The binder covered a patch formed by two helices and nearby loops on the Peptidase M15A C-terminal domain-containing protein from Aurantimonas coralicida. The patch had a hydrophobic center and a rim of acidic and basic side chains, and the 66-residue minibinder laid two helices across it. All structures and effects on binding described here were computed, and none has been checked by experiment.

Target sequence: MSKPSPHFSWAEFACNDGTAYPQEWRATRAVKLAAVLEDLRAFLGDGPLSVGSVFRTPDWNKLNGGAKASQHLRGRAADCYPPRPTGQRKRLIRSKFHRLAREFARIDPRVGAIGLYRWGVHLDTRARKNGRLVVWNQVSAGTAMHDGKRETSA

Starting binder sequence: MPPLSPEDRERQAIFRRYPRRRIREAREAGSPAEFAEVRAIIENIARYYPEVLRDDLAEYLRLLRR

Folding the sequences together gives this model.
Amino acid sequence: MSKPSPHFSWAEFACNDGTAYPQEWRATRAVKLAAVLEDLRAFLGDGPLSVGSVFRTPDWNKLNGGAKASQHLRGRAADCYPPRPTGQRKRLIRSKFHRLAREFARIDPRVGAIGLYRWGVHLDTRARKNGRLVVWNQVSAGTAMHDGKRETSA
Amino acid sequence: MPPLSPEDRERQAIFRRYPRRRIREAREAGSPAEFAEVRAIIENIARYYPEVLRDDLAEYLRLLRR
């Protein structure tokens, strides 16, 4: 399988420390996650959807302040964000992205959790408990993307 | 019937594309698991966004029956 899906690559699924997305999960976890990302992309209107992090090694996750039980460690999570707009529409595009991504997550049972951040959303395919979607909101906290992809900071 | 809010009108337009596409894909695959996922999607829409189903529910139920 040369790509996990038409619009996403194995390079995007790799850990940002350079470690490849684990071979043993490519036909299972990655297929499910990539299908979800393709459907989210279509739900958003078939525009570009950026993925900044999927798989994380334990060391990389710890180094970047990720939770010990992070679904990124299991290859089931993706940090997604819209194309970076410039100018006067930036806040509107971000607000619409958050709303639509949360709506998608609510209605599609393959999504088990969504976290809202200033940069975009964390989305993962953990199994839902009692049909409930896990949701958290860190937009006001300004938390950088876990993975060393934060903007230049002090 | 009160008119849909602007937000609900936009939501309805998006929801008309997504469940119909997923139903079509489930029919092409012939997959009971994919039909179950689509039924769950429609149930979740009814739970969270019932206003956007008021024009589409009968259509979704018809499409799921084949």

In the starting model, the binder's first helix set Ile14, Phe15 and Tyr18 against a center made of target Phe43, Leu100, Phe104 and Ile107. Charged binder residues met target Lys96, Arg99 and Glu103 on one side, and Asp39 and Asp108 on the other. The second helix and the loop after it covered the target from Arg106 to Arg110. Every mutation below was made in the binder and compared with the running best, initially the starting design.

The first trial, Ala40Thr, changed a second-helix alanine that rested on target Pro109. The variant ranked far better and became the running best. Threonine touched the same proline and gained no new partner, so the contacts did not explain the size of the gain. Its larger, branched side chain may have fitted the ring more snugly.

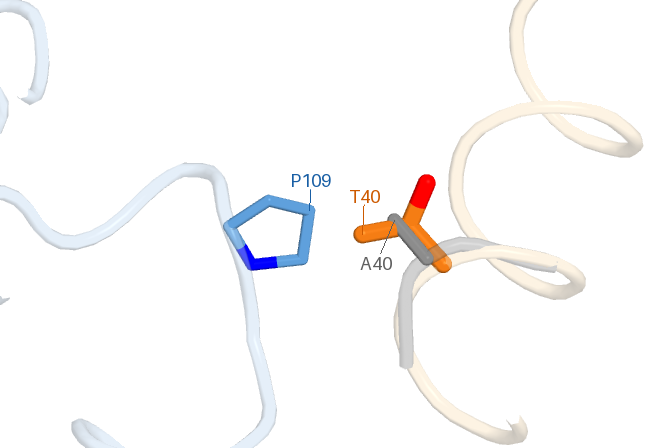
Ala40Thr beside target Pro109, with the old side chain in gray, the new one in orange and the target in blue. Throughout, dashed lines are the polar contacts of just the one model drawn; the text counts only contacts that most of the models share.

Asn44His replaced a second-helix residue that lay against target Ile107 and hydrogen-bonded to its backbone. The ranking stayed about level, and Asn44 was retained. Histidine preserved both interactions and also reached Pro109. The first helix gained contacts with target Ala42, but binder Phe15 and Tyr18 lost Ile107, and Tyr18 also lost Phe104. These gains and losses may have cancelled.

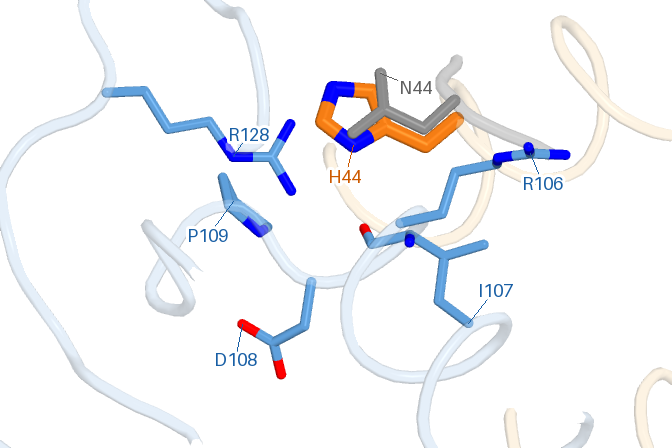
Asn44His with the target stretch from Arg106 to Pro109, and Arg128.

Ile14Met altered a first-helix residue that, in the running best, leaned on target Phe43. This design ranked worse. Methionine held Phe43 and extended to Leu100, while the salt bridge between binder Glu10 and target Arg99 disappeared. The extra hydrophobic contact perhaps failed to repay that loss and the cost of ordering a more flexible side chain.

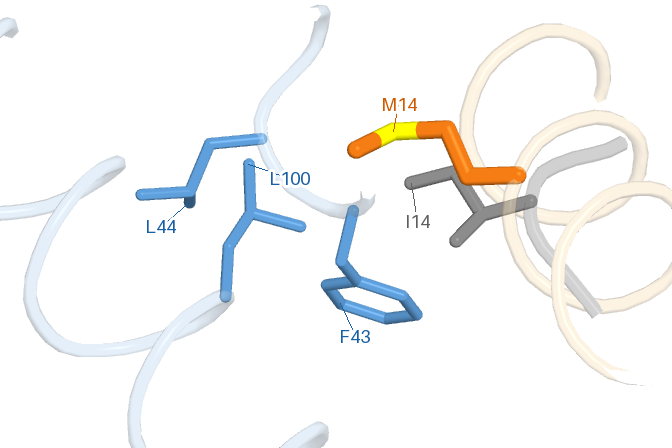
Ile14Met near target Phe43, Leu44 and Leu100.

Arg11Tyr/Arg17Tyr exchanged two first-helix arginines. Arg11 formed a salt bridge with target Glu103 while lying near the like-charged Arg99, and Arg17 only grazed Phe43. The pair ranked far worse, and the binder could not be placed reliably on the target. Losing the bridge to Glu103 was a plausible cause, though the two mutations were not separated.

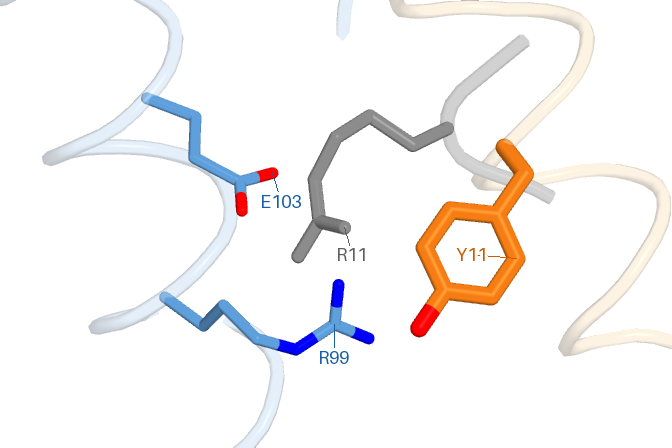
Arg11Tyr next to target Arg99 and Glu103.

In Glu7Thr/Ile45Lys, the first mutation removed a salt bridge to target Arg99, and the second replaced a second-helix contact with Ile107. The result ranked far worse, with no dependable model of the complex. A lysine pressed against a hydrophobic side chain would probably be costly, but the missing acid could also have contributed.

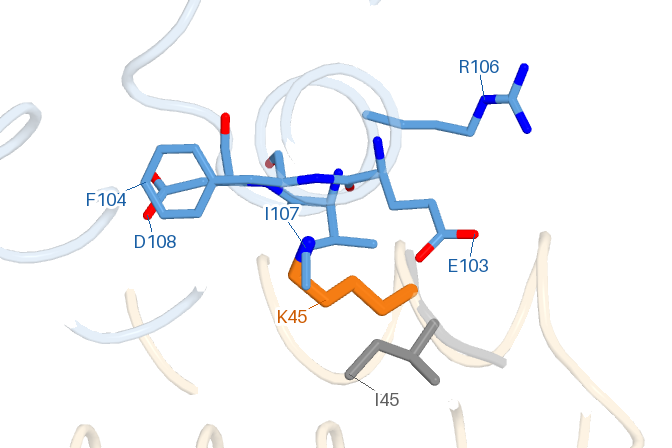
Ile45Lys laid onto the earlier pose, with target Glu103, Phe104, Arg106, Ile107 and Asp108.

Glu10Ala/Arg11Tyr changed neighbors on the first helix, where Glu10 paired with target Lys96 and Arg99, and Arg11 with Glu103. This variant ranked far worse, and its position on the target was uncertain. Neither replacement carried a charge, so this side of the interface presumably lost much of its electrostatic match.

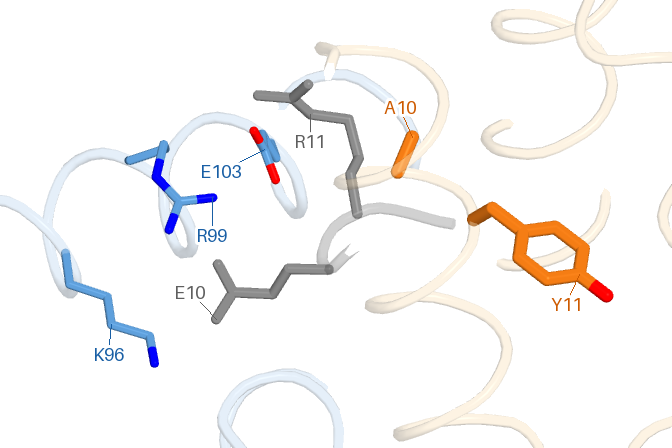
Glu10Ala/Arg11Tyr laid onto the earlier pose, facing target Lys96, Arg99 and Glu103.

Arg22Asn/Thr40Trp involved both helices. Arg22 bridged target Asp39 and Asp108, close to Arg110, and Thr40 sat on Pro109. The combination ranked far worse and gave no trustworthy binding geometry. Asparagine lacked the length and charge to serve the aspartates, and tryptophan may have been too bulky beside the proline. Either could have accounted for the drop.

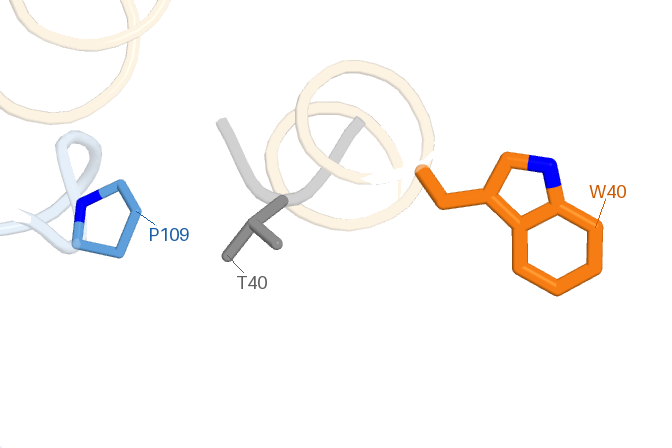
Thr40Trp laid onto the earlier pose beside target Pro109.

Tyr18Asn changed a residue in the middle of the interface. The tyrosine nestled among target Asp39, Phe43, Phe104 and Ile107, and in the running best it hydrogen-bonded to Asp108 and Arg110. On its own, this mutation ranked far worse and left the binder without a well-defined placement. A short amide probably could neither cover the hydrophobic center nor reach the polar groups beyond it.

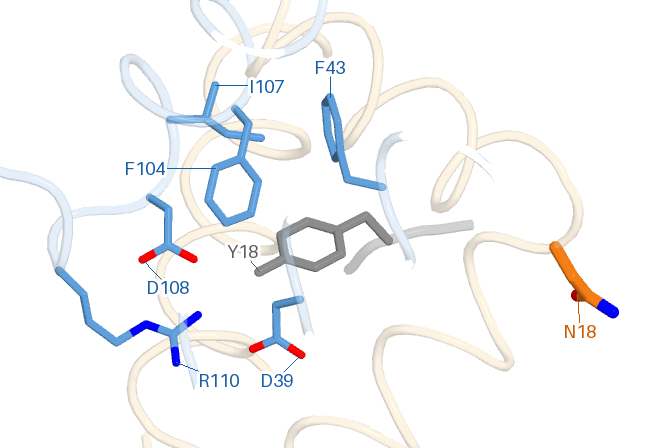
Tyr18Asn laid onto the earlier pose among target Asp39, Phe43, Phe104, Ile107, Asp108 and Arg110.

Glu10Trp/Tyr49Gln replaced the partner of target Lys96 and Arg99, along with a loop tyrosine that lay on Glu103, Arg106 and Ile107 and hydrogen-bonded to Arg106. The design ranked far worse, and no convincing complex emerged. Tryptophan could not form salt bridges and glutamine offered less packing surface than a ring, so both may have played a part.

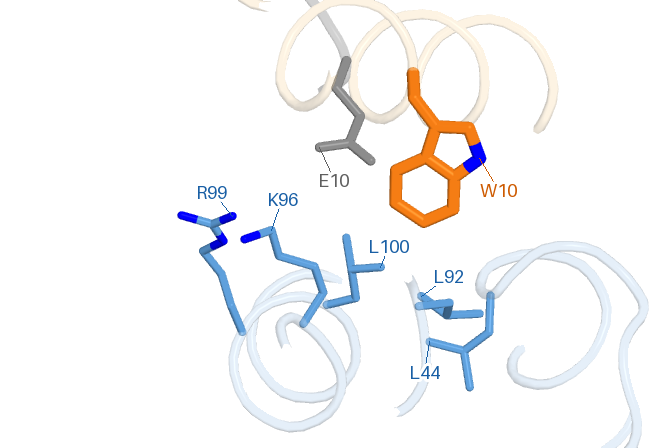
Glu10Trp near target Leu44, Leu92, Lys96, Arg99 and Leu100.

Asn44Tyr/Tyr49Gln combined the same loop mutation with a change to the asparagine that bonded to the backbone of target Ile107. It ranked far worse, with the binding arrangement unresolved. Histidine had been tolerated at position 44, but tyrosine may have been too long to keep that bond. The shared Tyr49Gln was also a suspect, although it was never tested alone.

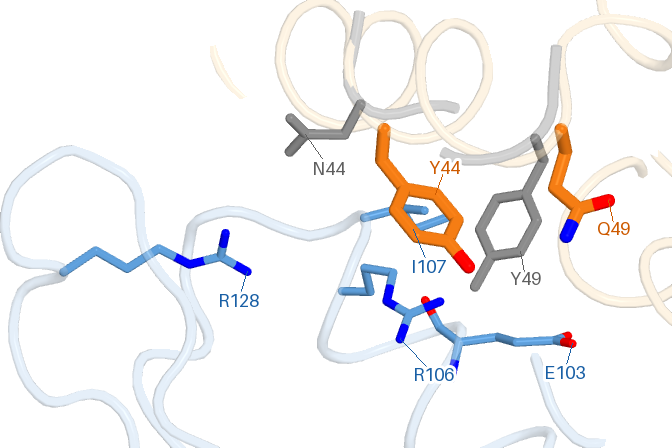
Asn44Tyr/Tyr49Gln laid onto the earlier pose, with target Glu103, Arg106, Ile107 and Arg128.

Arg11His/Arg22Ala took away the arginine paired with target Glu103 and the one paired with Asp39 and Asp108. The variant ranked far worse and could not be positioned with confidence. With histidine short and mostly neutral, and alanine uncharged, the first helix likely lost its hold on both sides of the hydrophobic center.

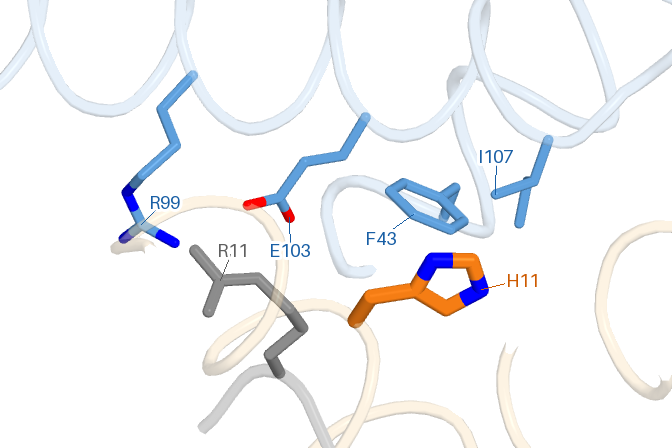
Arg11His laid onto the earlier pose near target Phe43, Arg99, Glu103 and Ile107.

Arg11Lys swapped one positive side chain for another at the salt bridge to target Glu103, next to Arg99. It ranked far worse. Yet lysine kept the bridge and no longer sat close to Arg99, and binder Arg21 gained contacts with target Ala42 and Asp46. The contacts therefore did not account for the result. Arginine's broad, flat guanidinium group may have suited this spot in a way that charge alone could not.

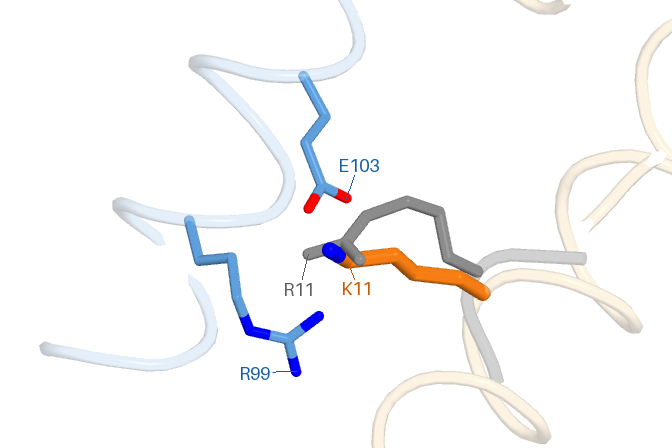
Arg11Lys with target Arg99 and Glu103.

Glu25Gln changed a first-helix acid that lay close to another acid, target Asp39. The design ranked far better and took over as the running best. Glutamine hydrogen-bonded to Asp39, binder Arg21 settled against Asp39 and Ala42, and binder Glu37 reached Pro109. The likeliest reason for the gain was relief of the repulsion between neighboring negative charges.

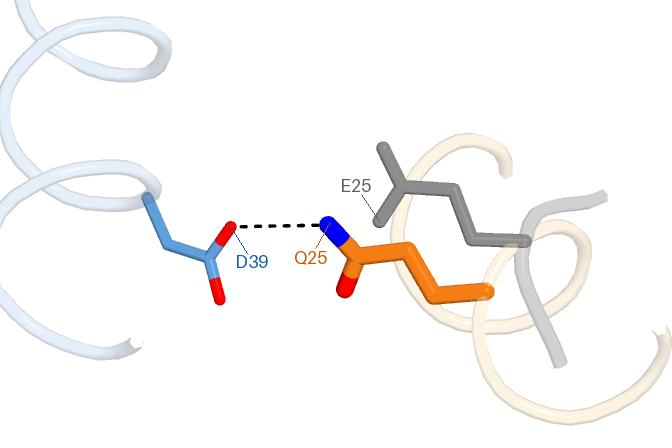
Glu25Gln opposite target Asp39.

Tyr18Leu/Ile45Val shortened both the central tyrosine, with its bonds to target Asp108 and Arg110, and the isoleucine on Ile107. This pair ranked far worse. Leucine kept the tyrosine's packing partners but not its hydrogen bonds, and valine still touched Ile107. Small packing gains elsewhere came with the loss of the bond from binder Gln25 to Asp39 and of binder Glu7's packing on Arg99. The result suggested that hydrophobic contact alone was insufficient at position 18, though valine may have shared the blame.

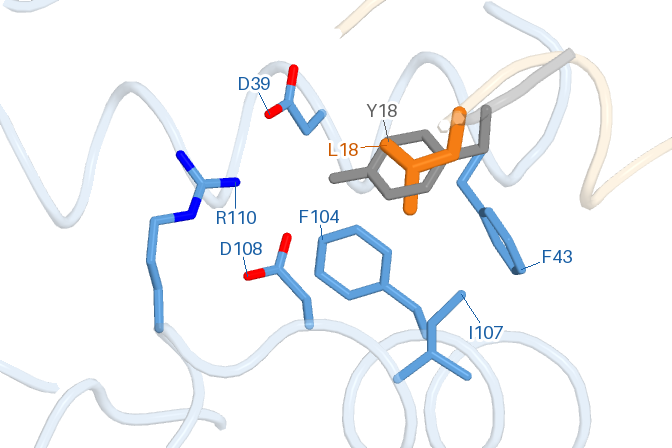
Tyr18Leu among target Asp39, Phe43, Phe104, Ile107, Asp108 and Arg110.

Phe15Met/Pro19Val changed a phenylalanine lying on target Phe43 and Ile107, and a first-helix proline with no lasting target contact. The variant ranked better, and both mutations were carried forward in the new running best. Methionine kept the same partners, and valine made no steady contact either. Binder Glu7 lost its bridge to Arg99 but also its proximity to the like-charged Glu103. Methionine may have fitted more easily, or removing proline may have steadied the helix, and the trial could not distinguish the two.

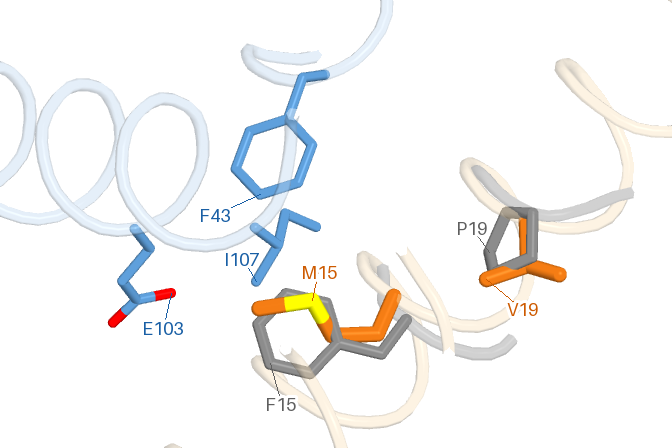
Phe15Met/Pro19Val with target Phe43, Glu103 and Ile107.

Glu10Arg/Arg22Ile reversed the charge facing target Lys96 and Arg99 and removed the one facing Asp39 and Asp108. The outcome was a far worse ranking. Neither new side chain held on to the target, binder Tyr18 lost its bond to Arg110, and binder Arg21 no longer lay against Asp39. The loss of salt bridges on both sides was the probable cause.

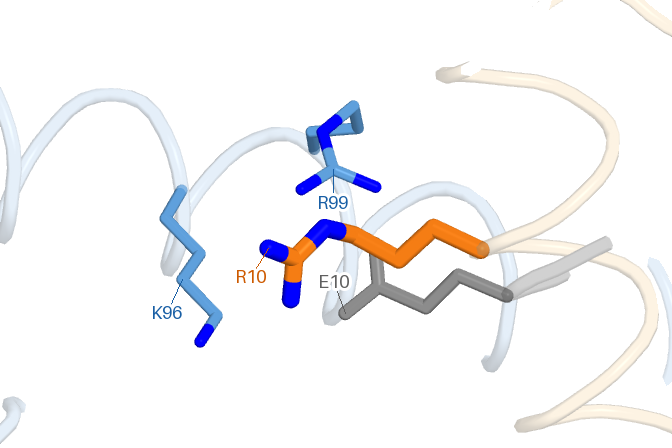
Glu10Arg facing target Lys96 and Arg99.

Thr40Pro returned to the second-helix position resting on target Pro109. It ranked worse, so threonine stayed. Proline kept that contact, and new hydrogen bonds formed to the target backbone at Phe43 and Arg106. However, binder Glu7, Glu37 and Ile41 lost their packing on Arg99, Arg110 and Asp108, respectively. Proline cannot donate a backbone hydrogen bond and may have distorted the helix.

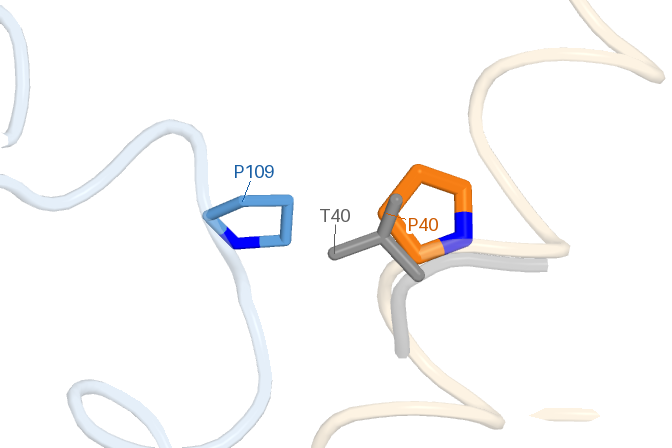
Thr40Pro against target Pro109.

Gln25Ala trimmed the side chain that hydrogen-bonded to target Asp39. The ranking was essentially unchanged, and the running best kept its glutamine. Alanine had no steady contact with the target, so the bond appeared dispensable. This supported the view that the earlier gain at this position came mainly from removing glutamate's charge.

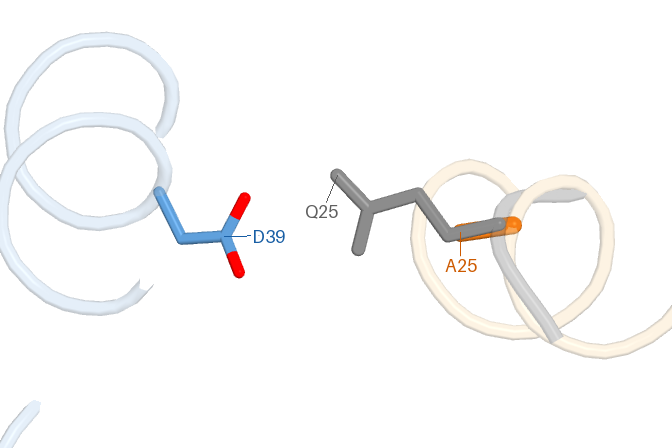
Gln25Ala near target Asp39.

Arg21His/Arg22Glu changed adjacent first-helix arginines. Arg21 formed a salt bridge with target Asp39 and touched Ala42, while Arg22 bridged Asp39 and Asp108. The design ranked far worse, with no reliable placement on the target. Together, the mutations stripped positive charge from an acidic patch and put an acid in its place, probably turning attraction into repulsion.

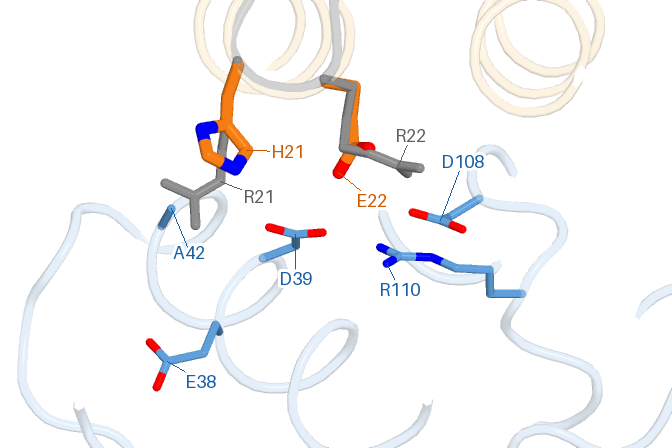
Arg21His/Arg22Glu laid onto the earlier pose, with target Glu38, Asp39, Ala42, Asp108 and Arg110.

The best design overall carried Phe15Met/Pro19Val/Glu25Gln/Ala40Thr. It ranked far better than the starting binder, and its interface was predicted with confidence.

Final binder sequence: MPPLSPEDRERQAIMRRYVRRRIRQAREAGSPAEFAEVRTIIENIARYYPEVLRDDLAEYLRLLRR

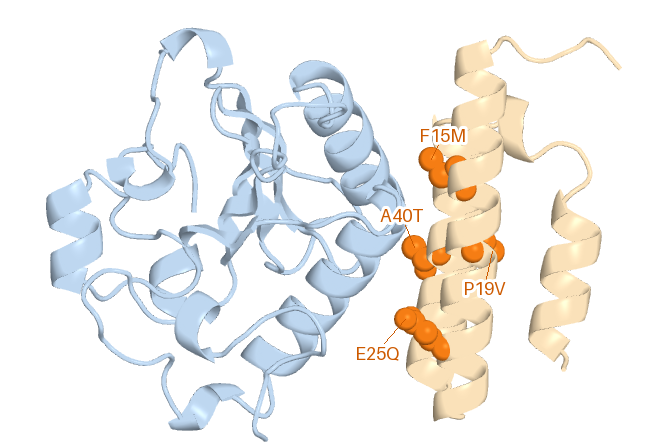
The whole final complex, with the target in pale blue, the binder in pale orange and the side chains that differ from the start as orange spheres.

On this target, the predictions favored covering Phe43, Phe104 and Ile107 with hydrophobic side chains, supplied by binder Ile14, Met15, Tyr18 and Ile45. Position 18 did best with tyrosine, which could both pack on that center and hydrogen-bond to target Asp108 and Arg110. Along the target loop, they favored threonine at binder position 40 against Pro109, and asparagine or histidine at 44 to bond with the backbone of Ile107. Binder Tyr49 over target Arg106 also appeared worth keeping.

At the rim, the models preferred matched charges: binder Glu10 toward target Lys96 and Arg99, arginine specifically at position 11 toward Glu103, and Arg21 and Arg22 toward the acidic patch of Asp39 and Asp108. The evidence for positions 10, 21, 22, 45 and 49 came only from paired mutations and was therefore less certain. Position 25 was best left neutral, with glutamine and alanine serving about equally. The predictions argued against an acid beside target Asp39, a proline at binder position 40, methionine at 14, and any trade of Tyr18 or Arg11 for a smaller side chain.